Changing a minibinder against ferritin

The target was ferritin from Bacillota.

Target sequence: MISKQLAEALNTQMNFEFDSANLYLSMSAFAEGKNYPGAAHWFRKQVHEEQEHAMKMYKYLVSVGEKVTIKGMPDPETEFAGYVDLFKKALEHERIVTSRINNLIEIAQANKDFAANSFLQWFVDEQIEEEENLNNILDRLALTDNSAISIVMMDDRLASR

Starting binder sequence: VKFEDYKKDAAMLAFFLERQFPDDPRMQRAVRRMFSLSRKAKHGKMSDAKYLKEIRKVLRFVAANYRDKMSPEARSKLDMLLSLQ

Structure prediction before any mutation:
Amino acid sequence: MISKQLAEALNTQMNFEFDSANLYLSMSAFAEGKNYPGAAHWFRKQVHEEQEHAMKMYKYLVSVGEKVTIKGMPDPETEFAGYVDLFKKALEHERIVTSRINNLIEIAQANKDFAANSFLQWFVDEQIEEEENLNNILDRLALTDNSAISIVMMDDRLASR
Amino acid sequence: VKFEDYKKDAAMLAFFLERQFPDDPRMQRAVRRMFSLSRKAKHGKMSDAKYLKEIRKVLRFVAANYRDKMSPEARSKLDMLLSLQ
């Protein structure tokens, strides 16, 4: 039986995944406005993935007999310093998500909730991949001192996601 | 030529080759190797001497198989990188 503490934390995290989707949609809108169609597409794909993460937590809460509460979202950040800043801010956000997932693991372990611990391992692995993808984009651009030419070529690459 | 300029030029060549040969599995593996070497060198996981040795192996493969197929700009960078010691 899931603890009240963990059930509340999972419900909060489910809503935070929707906040993440909203942030990535804001980043996509910024990229469209700056004529970065590849980044815009890439972040729209990320919106869908974050919604799937939220639904994964939704379904888990239902499966363990918990009522799910949907809450409102705060306004996301809407202004960014440029192309590289989009991915820096996305990486910062994913690091926050990683920290929150680690906290859920700690709560599950403290309550000896082995089912929840097993469920959360998927998110642990997902966060490794999320941070790795963003680090790879940033590292490749940094190799050329974030040159305008490399940004154009990266944007072409991201359009095919 | 400064070593930092060499690494920057090698990374730029990797970007050009990735874009020019998007559906070529051998080139895409070569490009991934070039970026991997550059990242290791940047993060201190590979000495500059080892980076130069390994990147030149990839550049020789690219030259042997793609030099006549790539854009003049990419070819000029490839030739310059191979000529430096």
């Amino acid at each position: 039986m899931i603890s009240k503490q963990l059930a509340e934390a999972l419900n909060t995290q489910m809503n935070f995944e929707f906040d993440s989707a909203n942030l990535y949609l804001s980043m996509s809108a910024f990229a469209e406005g700056k004529n970065y169609p590849g980044a815009a597409h890439w972040f729209r794909k990320q919106v869908h993935e974050e919604q799937e993460h939220a639904m994964k937590m939704y379904k888990y809460l239902v499966s363990v007999g918990e009522k799910v509460t949907i809450k409102g979202m705060p306004d996301p950040e809407t202004e960014f310093a440029g192309y590289v800043d989009l991915f820096k801010k996305a990486l910062e956000h994913e690091r926050i998500v990683t920290s929150r997932i680690n906290n859920l693991i700690e709560i599950a372990q403290a309550n000896k909730d082995f089912a929840a611990n097993s469920f959360l391992q998927w998110f642990v692995d997902e966060q490794i991949e999320e941070e790795e993808n963003l680090n790879n984009i940033l590292d490749r651009l940094a190799l050329t001192d974030n040159s305008a030419i490399s940004i154009v070529m990266m944007d072409d690459r991201l359009a095919s996601r | 030529v400064k070593f930092e300029d060499y690494k920057k030029d090698a990374a730029m060549l990797a970007f050009f080759l990735e874009r020019q040969f998007p559906d070529d599995p051998r080139m895409q593996r070569a490009v991934r190797r070039m970026f991997s070497l550059s990242r290791k060198a940047k993060h201190g996981k590979m000495s500059d001497a080892k980076y130069l040795k390994e990147i030149r192996k990839v550049l020789r493969f690219v030259a042997a198989n793609y030099r006549d197929k790539m854009s003049p700009e990419a070819r000029s960078k490839l030739d310059m990188l191979l000529s430096l010691q």

All structures and binding effects here were computed rather than measured, so they may be mistaken.

Round 1 tried K8->I + F16->Q, and predicted binding was severely impaired relative to the starting design, which remained the reference. In the binder's first helix, K8 had rested against target T144 and formed a salt bridge with target D145, while F16 had touched target M153. The variant could not be placed reliably. Losing the charge pair, the hydrophobic contact or both may have been responsible.

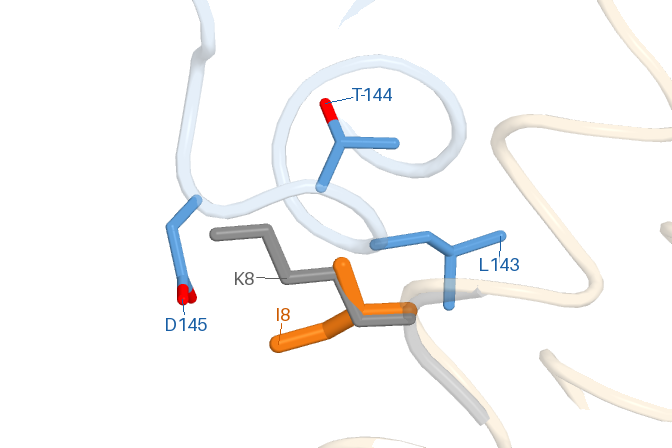
K8->I overlaid on the earlier design's pose near target L143, T144 and D145, with the old side chain gray, the new one orange and target residues blue. These views use one predicted model apiece and draw its polar contacts as dashes; the discussion ignores those that don't recur across predictions.

In round 2, the R32->E variant was predicted to be a stronger binder than the reference. R32, in the binder's second helix, had made no lasting contact, whereas E32 formed a salt bridge with target R140. Reversing the charge probably turned an unfavorable neighbor of that arginine into a partner. This variant became the reference.

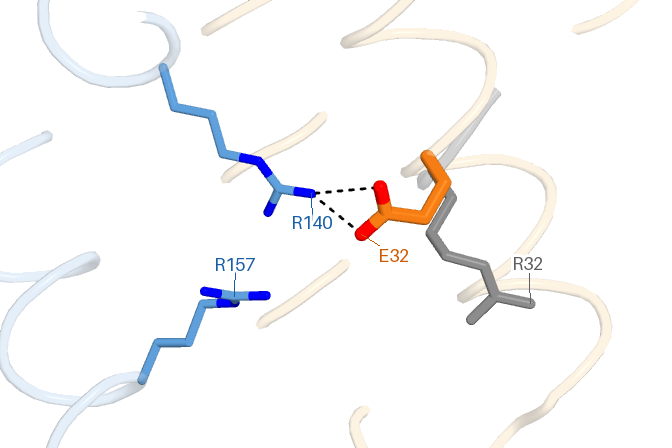
R32->E shown with target R140 and R157.

Under K8->E + F16->M in round 3, modelled binding was far worse, and the pair was dropped. No dependable pose emerged. Glutamate would have put a negative charge where binder K8 had paired with target D145, so repulsion was plausible, though removing the aromatic ring beside target M153 could also have contributed.

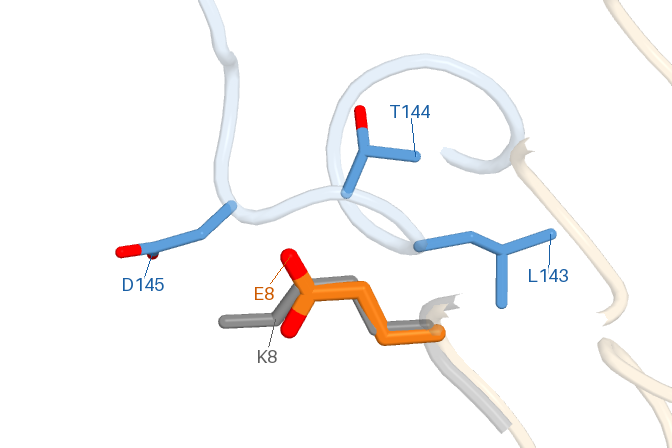
K8->E shown with target L143, T144 and D145.

Following F35->M in round 4, the target was expected to be bound far more weakly than by the reference. Binder F35, in the second helix, had lain against target R140 and L143, and the variant had no trustworthy placement. Methionine is also hydrophobic, so this single change suggested that the flat, rigid ring mattered. F35 stayed.

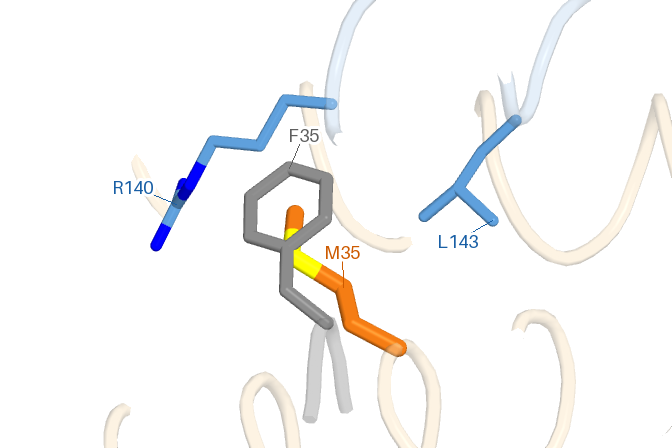
F35->M beside target R140 and L143.

Round 5 made A11->H + R19->S, and the computed interface was much poorer than that of the reference. In the first helix, A11 had sat against target L143, while R19 had touched target M153 and paired with target D156. Histidine may have crowded a small space, and serine may have been too short to reach, but there was no reliable structure to check either idea. Neither change was kept.

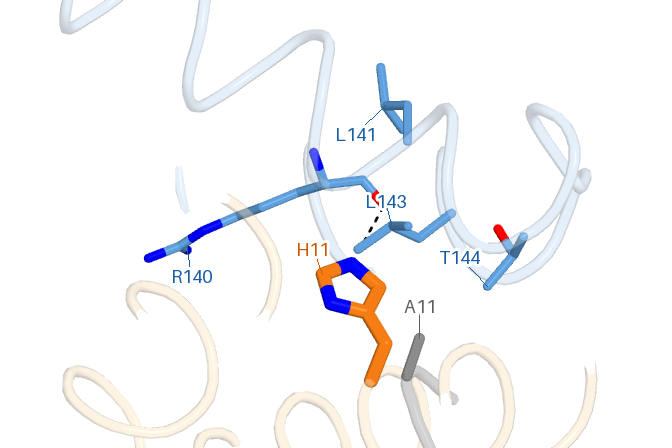
A11->H among target R140, L141, L143 and T144.

Where E18->D was made in round 6, predicted affinity climbed. Binder E18, in the first helix, had bridged to both target R140 and R157, while the shorter D18 lay against R157 and paired with it alone. Binder Q28 also gained a hydrogen bond to R157, and binder F15 reached target L141. With binder E32 already serving R140, a shorter acid may have let the surfaces settle together better. D18 was carried forward.

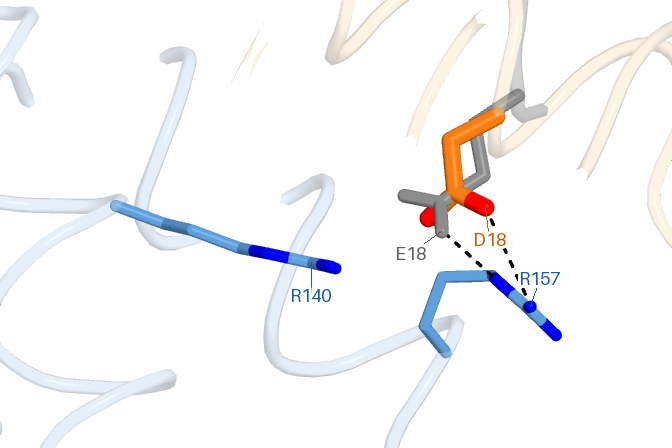
E18->D shown with target R140 and R157.

Round 7 brought A10->V + R19->H, both in the first helix, and predicted binding improved. Binder position 10 had no consistent contact either way. H19 kept the contact with target M153 and replaced the salt bridge to target D156 with a hydrogen bond and close packing, while binder F16 picked up target I149. The compact polar ring may have suited this spot, although an indirect contribution from valine could not be excluded. Both changes entered the reference.

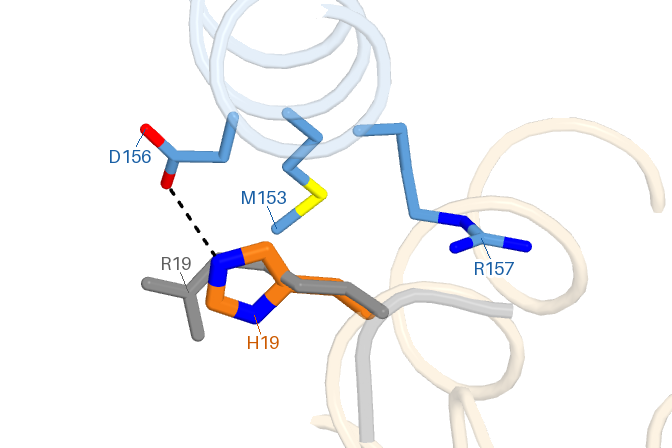
R19->H beside target M153, D156 and R157.

The M12->E + Q28->W variant of round 8 was modelled as a weaker binder than the reference and was set aside. In the first helix, M12 had touched target T144 and I149, but E12 kept only T144. In the second, W28 lost the hydrogen bond to target R157, and the bridge from binder K8 to target D145 also disappeared. Either a charge beside a hydrophobic patch or the missing polar contacts could have explained the decline.

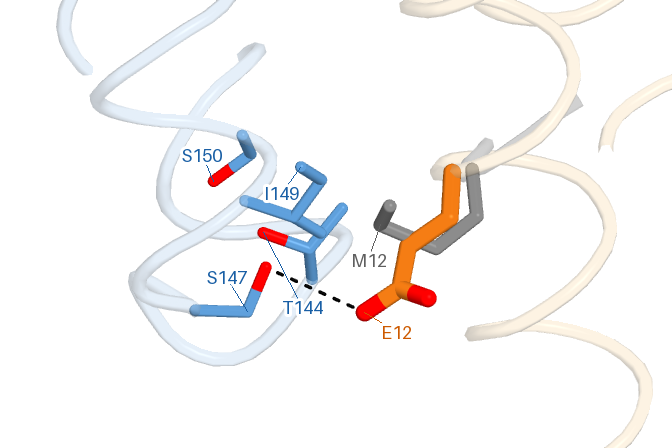
M12->E near target T144, S147, I149 and S150.

Under K69->R in round 9, predicted binding was essentially unaffected, and the reference stood. This third-helix position did not engage the target with either basic side chain. Binder F16 lost its contact with target I149, apparently at little cost.

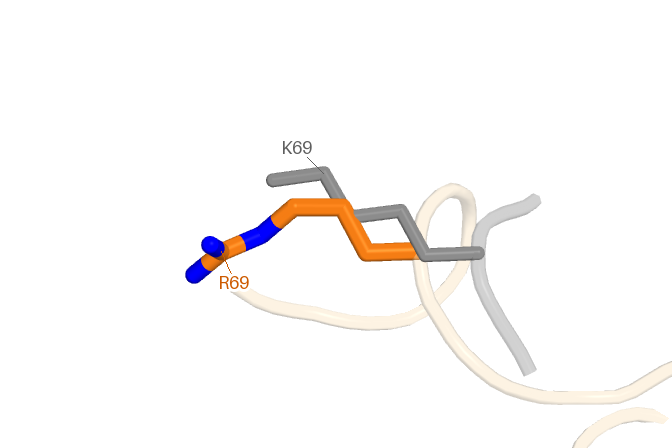
K69->R, with no target residue near enough to draw.

Following K8->P in round 10, the target was expected to be bound less well than by the reference. Proline only grazed target L143 and T144 and offered no salt bridge to target D145, and binder F16 again lost target I149. This single change supported a role for the lysine, although proline may also have disturbed the first helix. K8 was retained.

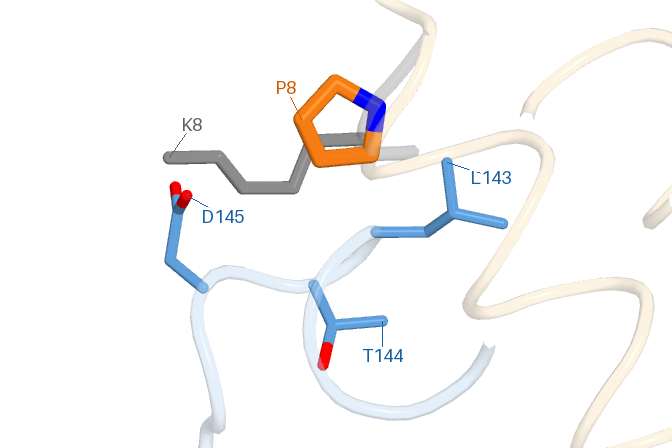
K8->P beside target L143, T144 and D145.

For D18->Y + H19->L in round 11, the modelled interface was far worse than that of the reference. Y18 still lay against target R157 and formed a hydrogen bond to target R140, but the salt bridge was gone. L19 touched target D156 without hydrogen bonding and no longer reached target M153. Binder M12 gained M153, while binder F16 lost target I149. The new contacts apparently could not replace well-matched partners for two charged target residues, and both changes were discarded.

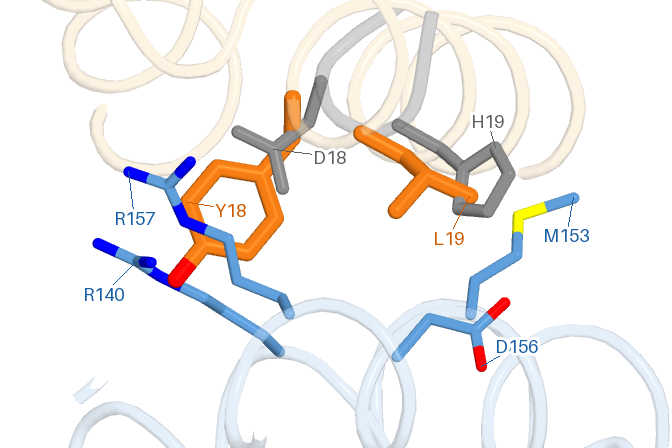
D18->Y + H19->L with target R140, M153, D156 and R157.

With K8->R + F15->N in round 12, predicted affinity fell steeply, so the reference was unchanged. R8 preserved the salt bridge to target D145, though not the contact with target T144. F15, in the first helix, had nestled among target R140, L141, T144, S150, M153 and M154. N15 hydrogen bonded to R140 and S150 but packed only against M153. Binder D18 gained a bridge to R140, while its packing against target R157, the Q28 hydrogen bond to R157 and binder M12's contact with target I149 were lost. Removing the large ring seemed the likelier cause, but it was not tested alone.

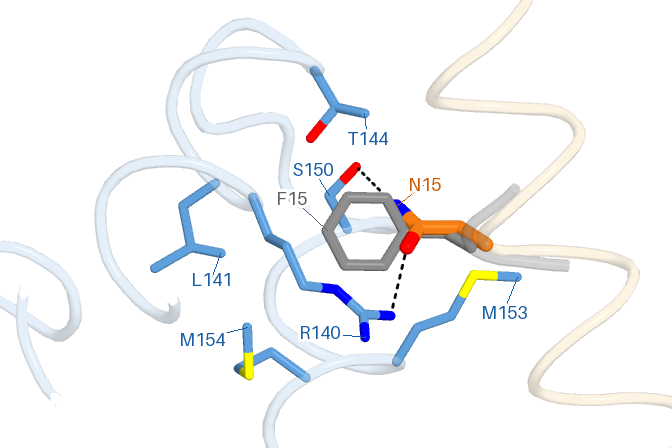
F15->N among target R140, L141, T144, S150, M153 and M154.

Round 13 introduced S36->D + K42->F in the second helix, and computed binding improved. Binder position 36 made no persistent contact before or after. K42 had touched target L143 and hydrogen bonded to the backbone of target A142, whereas F42 lay against both. Binder R39 also gained contact with target N136, and binder H43 a hydrogen bond to target D139. Covering a nonpolar patch with a ring plausibly helped, though the share due to D36 was unknown. Both were carried forward.

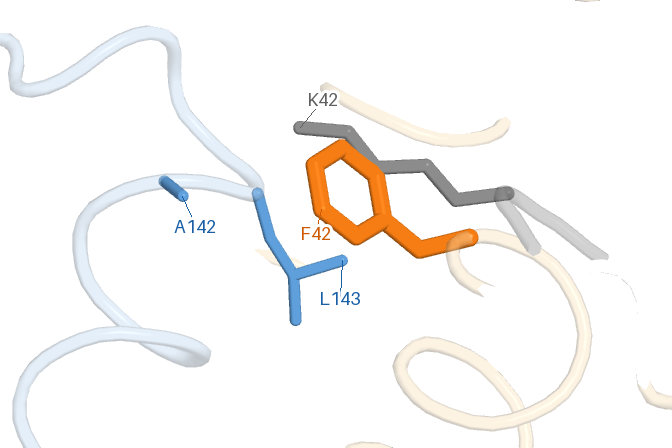
K42->F beside target A142 and L143.

In round 14, the F15->E + D18->E variant was predicted to be a far weaker binder than the reference and was not kept. Both new glutamates paired with target R140, and binder E32 lost its own bridge to it. Target R157 lost its links to binder positions 18 and 28, and of the phenylalanine's packing only target M153 remained. The acids seemed to compete for one arginine while leaving the nonpolar surface poorly covered.

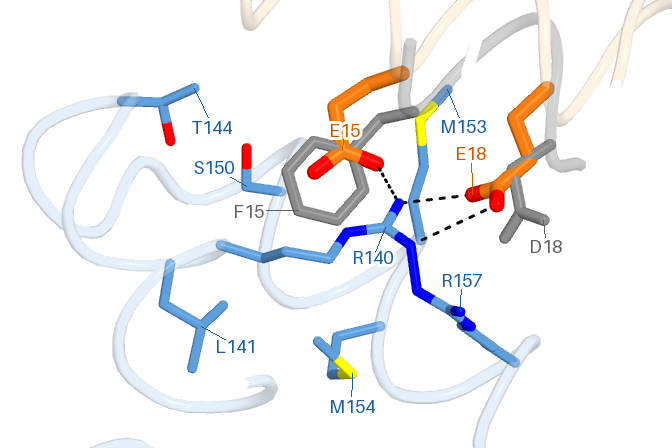
F15->E + D18->E with target R140, L141, T144, S150, M153, M154 and R157.

Under K40->A + M46->L in round 15, predicted binding was better, and both changes were kept. Neither binder position 40, in the second helix, nor 46, in a loop, held a stable target contact before or after, so the contacts did not explain the gain.

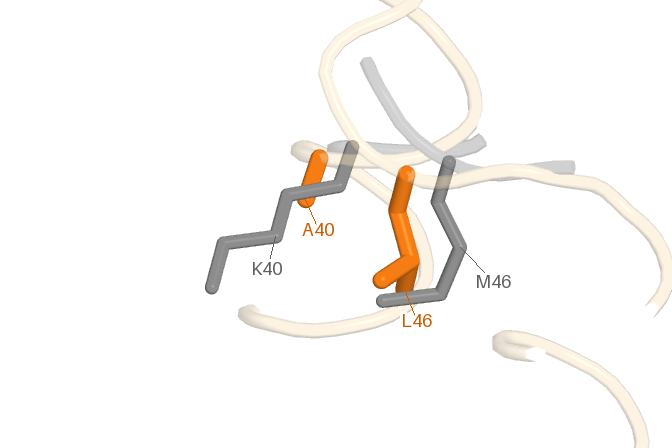
K40->A + M46->L, with no target residue close enough to show.

The best design overall carried A10->V + E18->D + R19->H + R32->E + S36->D + K40->A + K42->F + M46->L. It was predicted to bind far better than the start, and its interface was modelled with confidence.

Final binder sequence: VKFEDYKKDVAMLAFFLDHQFPDDPRMQRAVERMFDLSRAAFHGKLSDAKYLKEIRKVLRFVAANYRDKMSPEARSKLDMLLSLQ

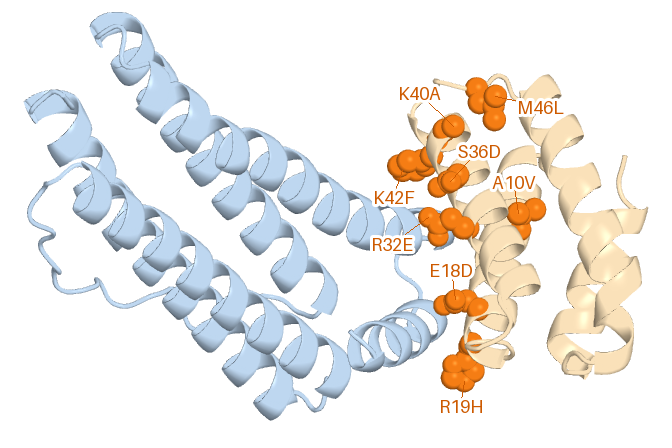
The whole final complex, with the target pale blue, the binder pale orange and side chains that differ from the start as orange spheres.

For this target, the predictions favored a hydrophobic center spread over two binder helices. The first supplied aromatic F15 against target R140, T144, S150, M153 and M154, with M12 and F16 covering target I149 and small A11 beside target L143. The second supplied aromatic F35 against target R140 and F42 over target A142 and L143. Of these, only position 35 was probed by a single change.

Around that center, they favored matched polar partners: a positive side chain at binder position 8 for target D145, glutamate at 32 for target R140, and a short acid at 18, alongside Q28, for target R157. Binder H19 sat against target M153 and D156, although its hydrogen bond was absent from the final model. Binder R39 paired with target E132 and D139, and binder H43 hydrogen bonded to D139.

The predictions argued against proline at binder position 8 and methionine at 35. With less certainty, because the changes came in pairs, they also disfavored polar or charged replacements at 12 and 15, a larger residue at 11, and giving up the positive charge at 8, the ring at 16 or the polar partners at 18, 19 and 28.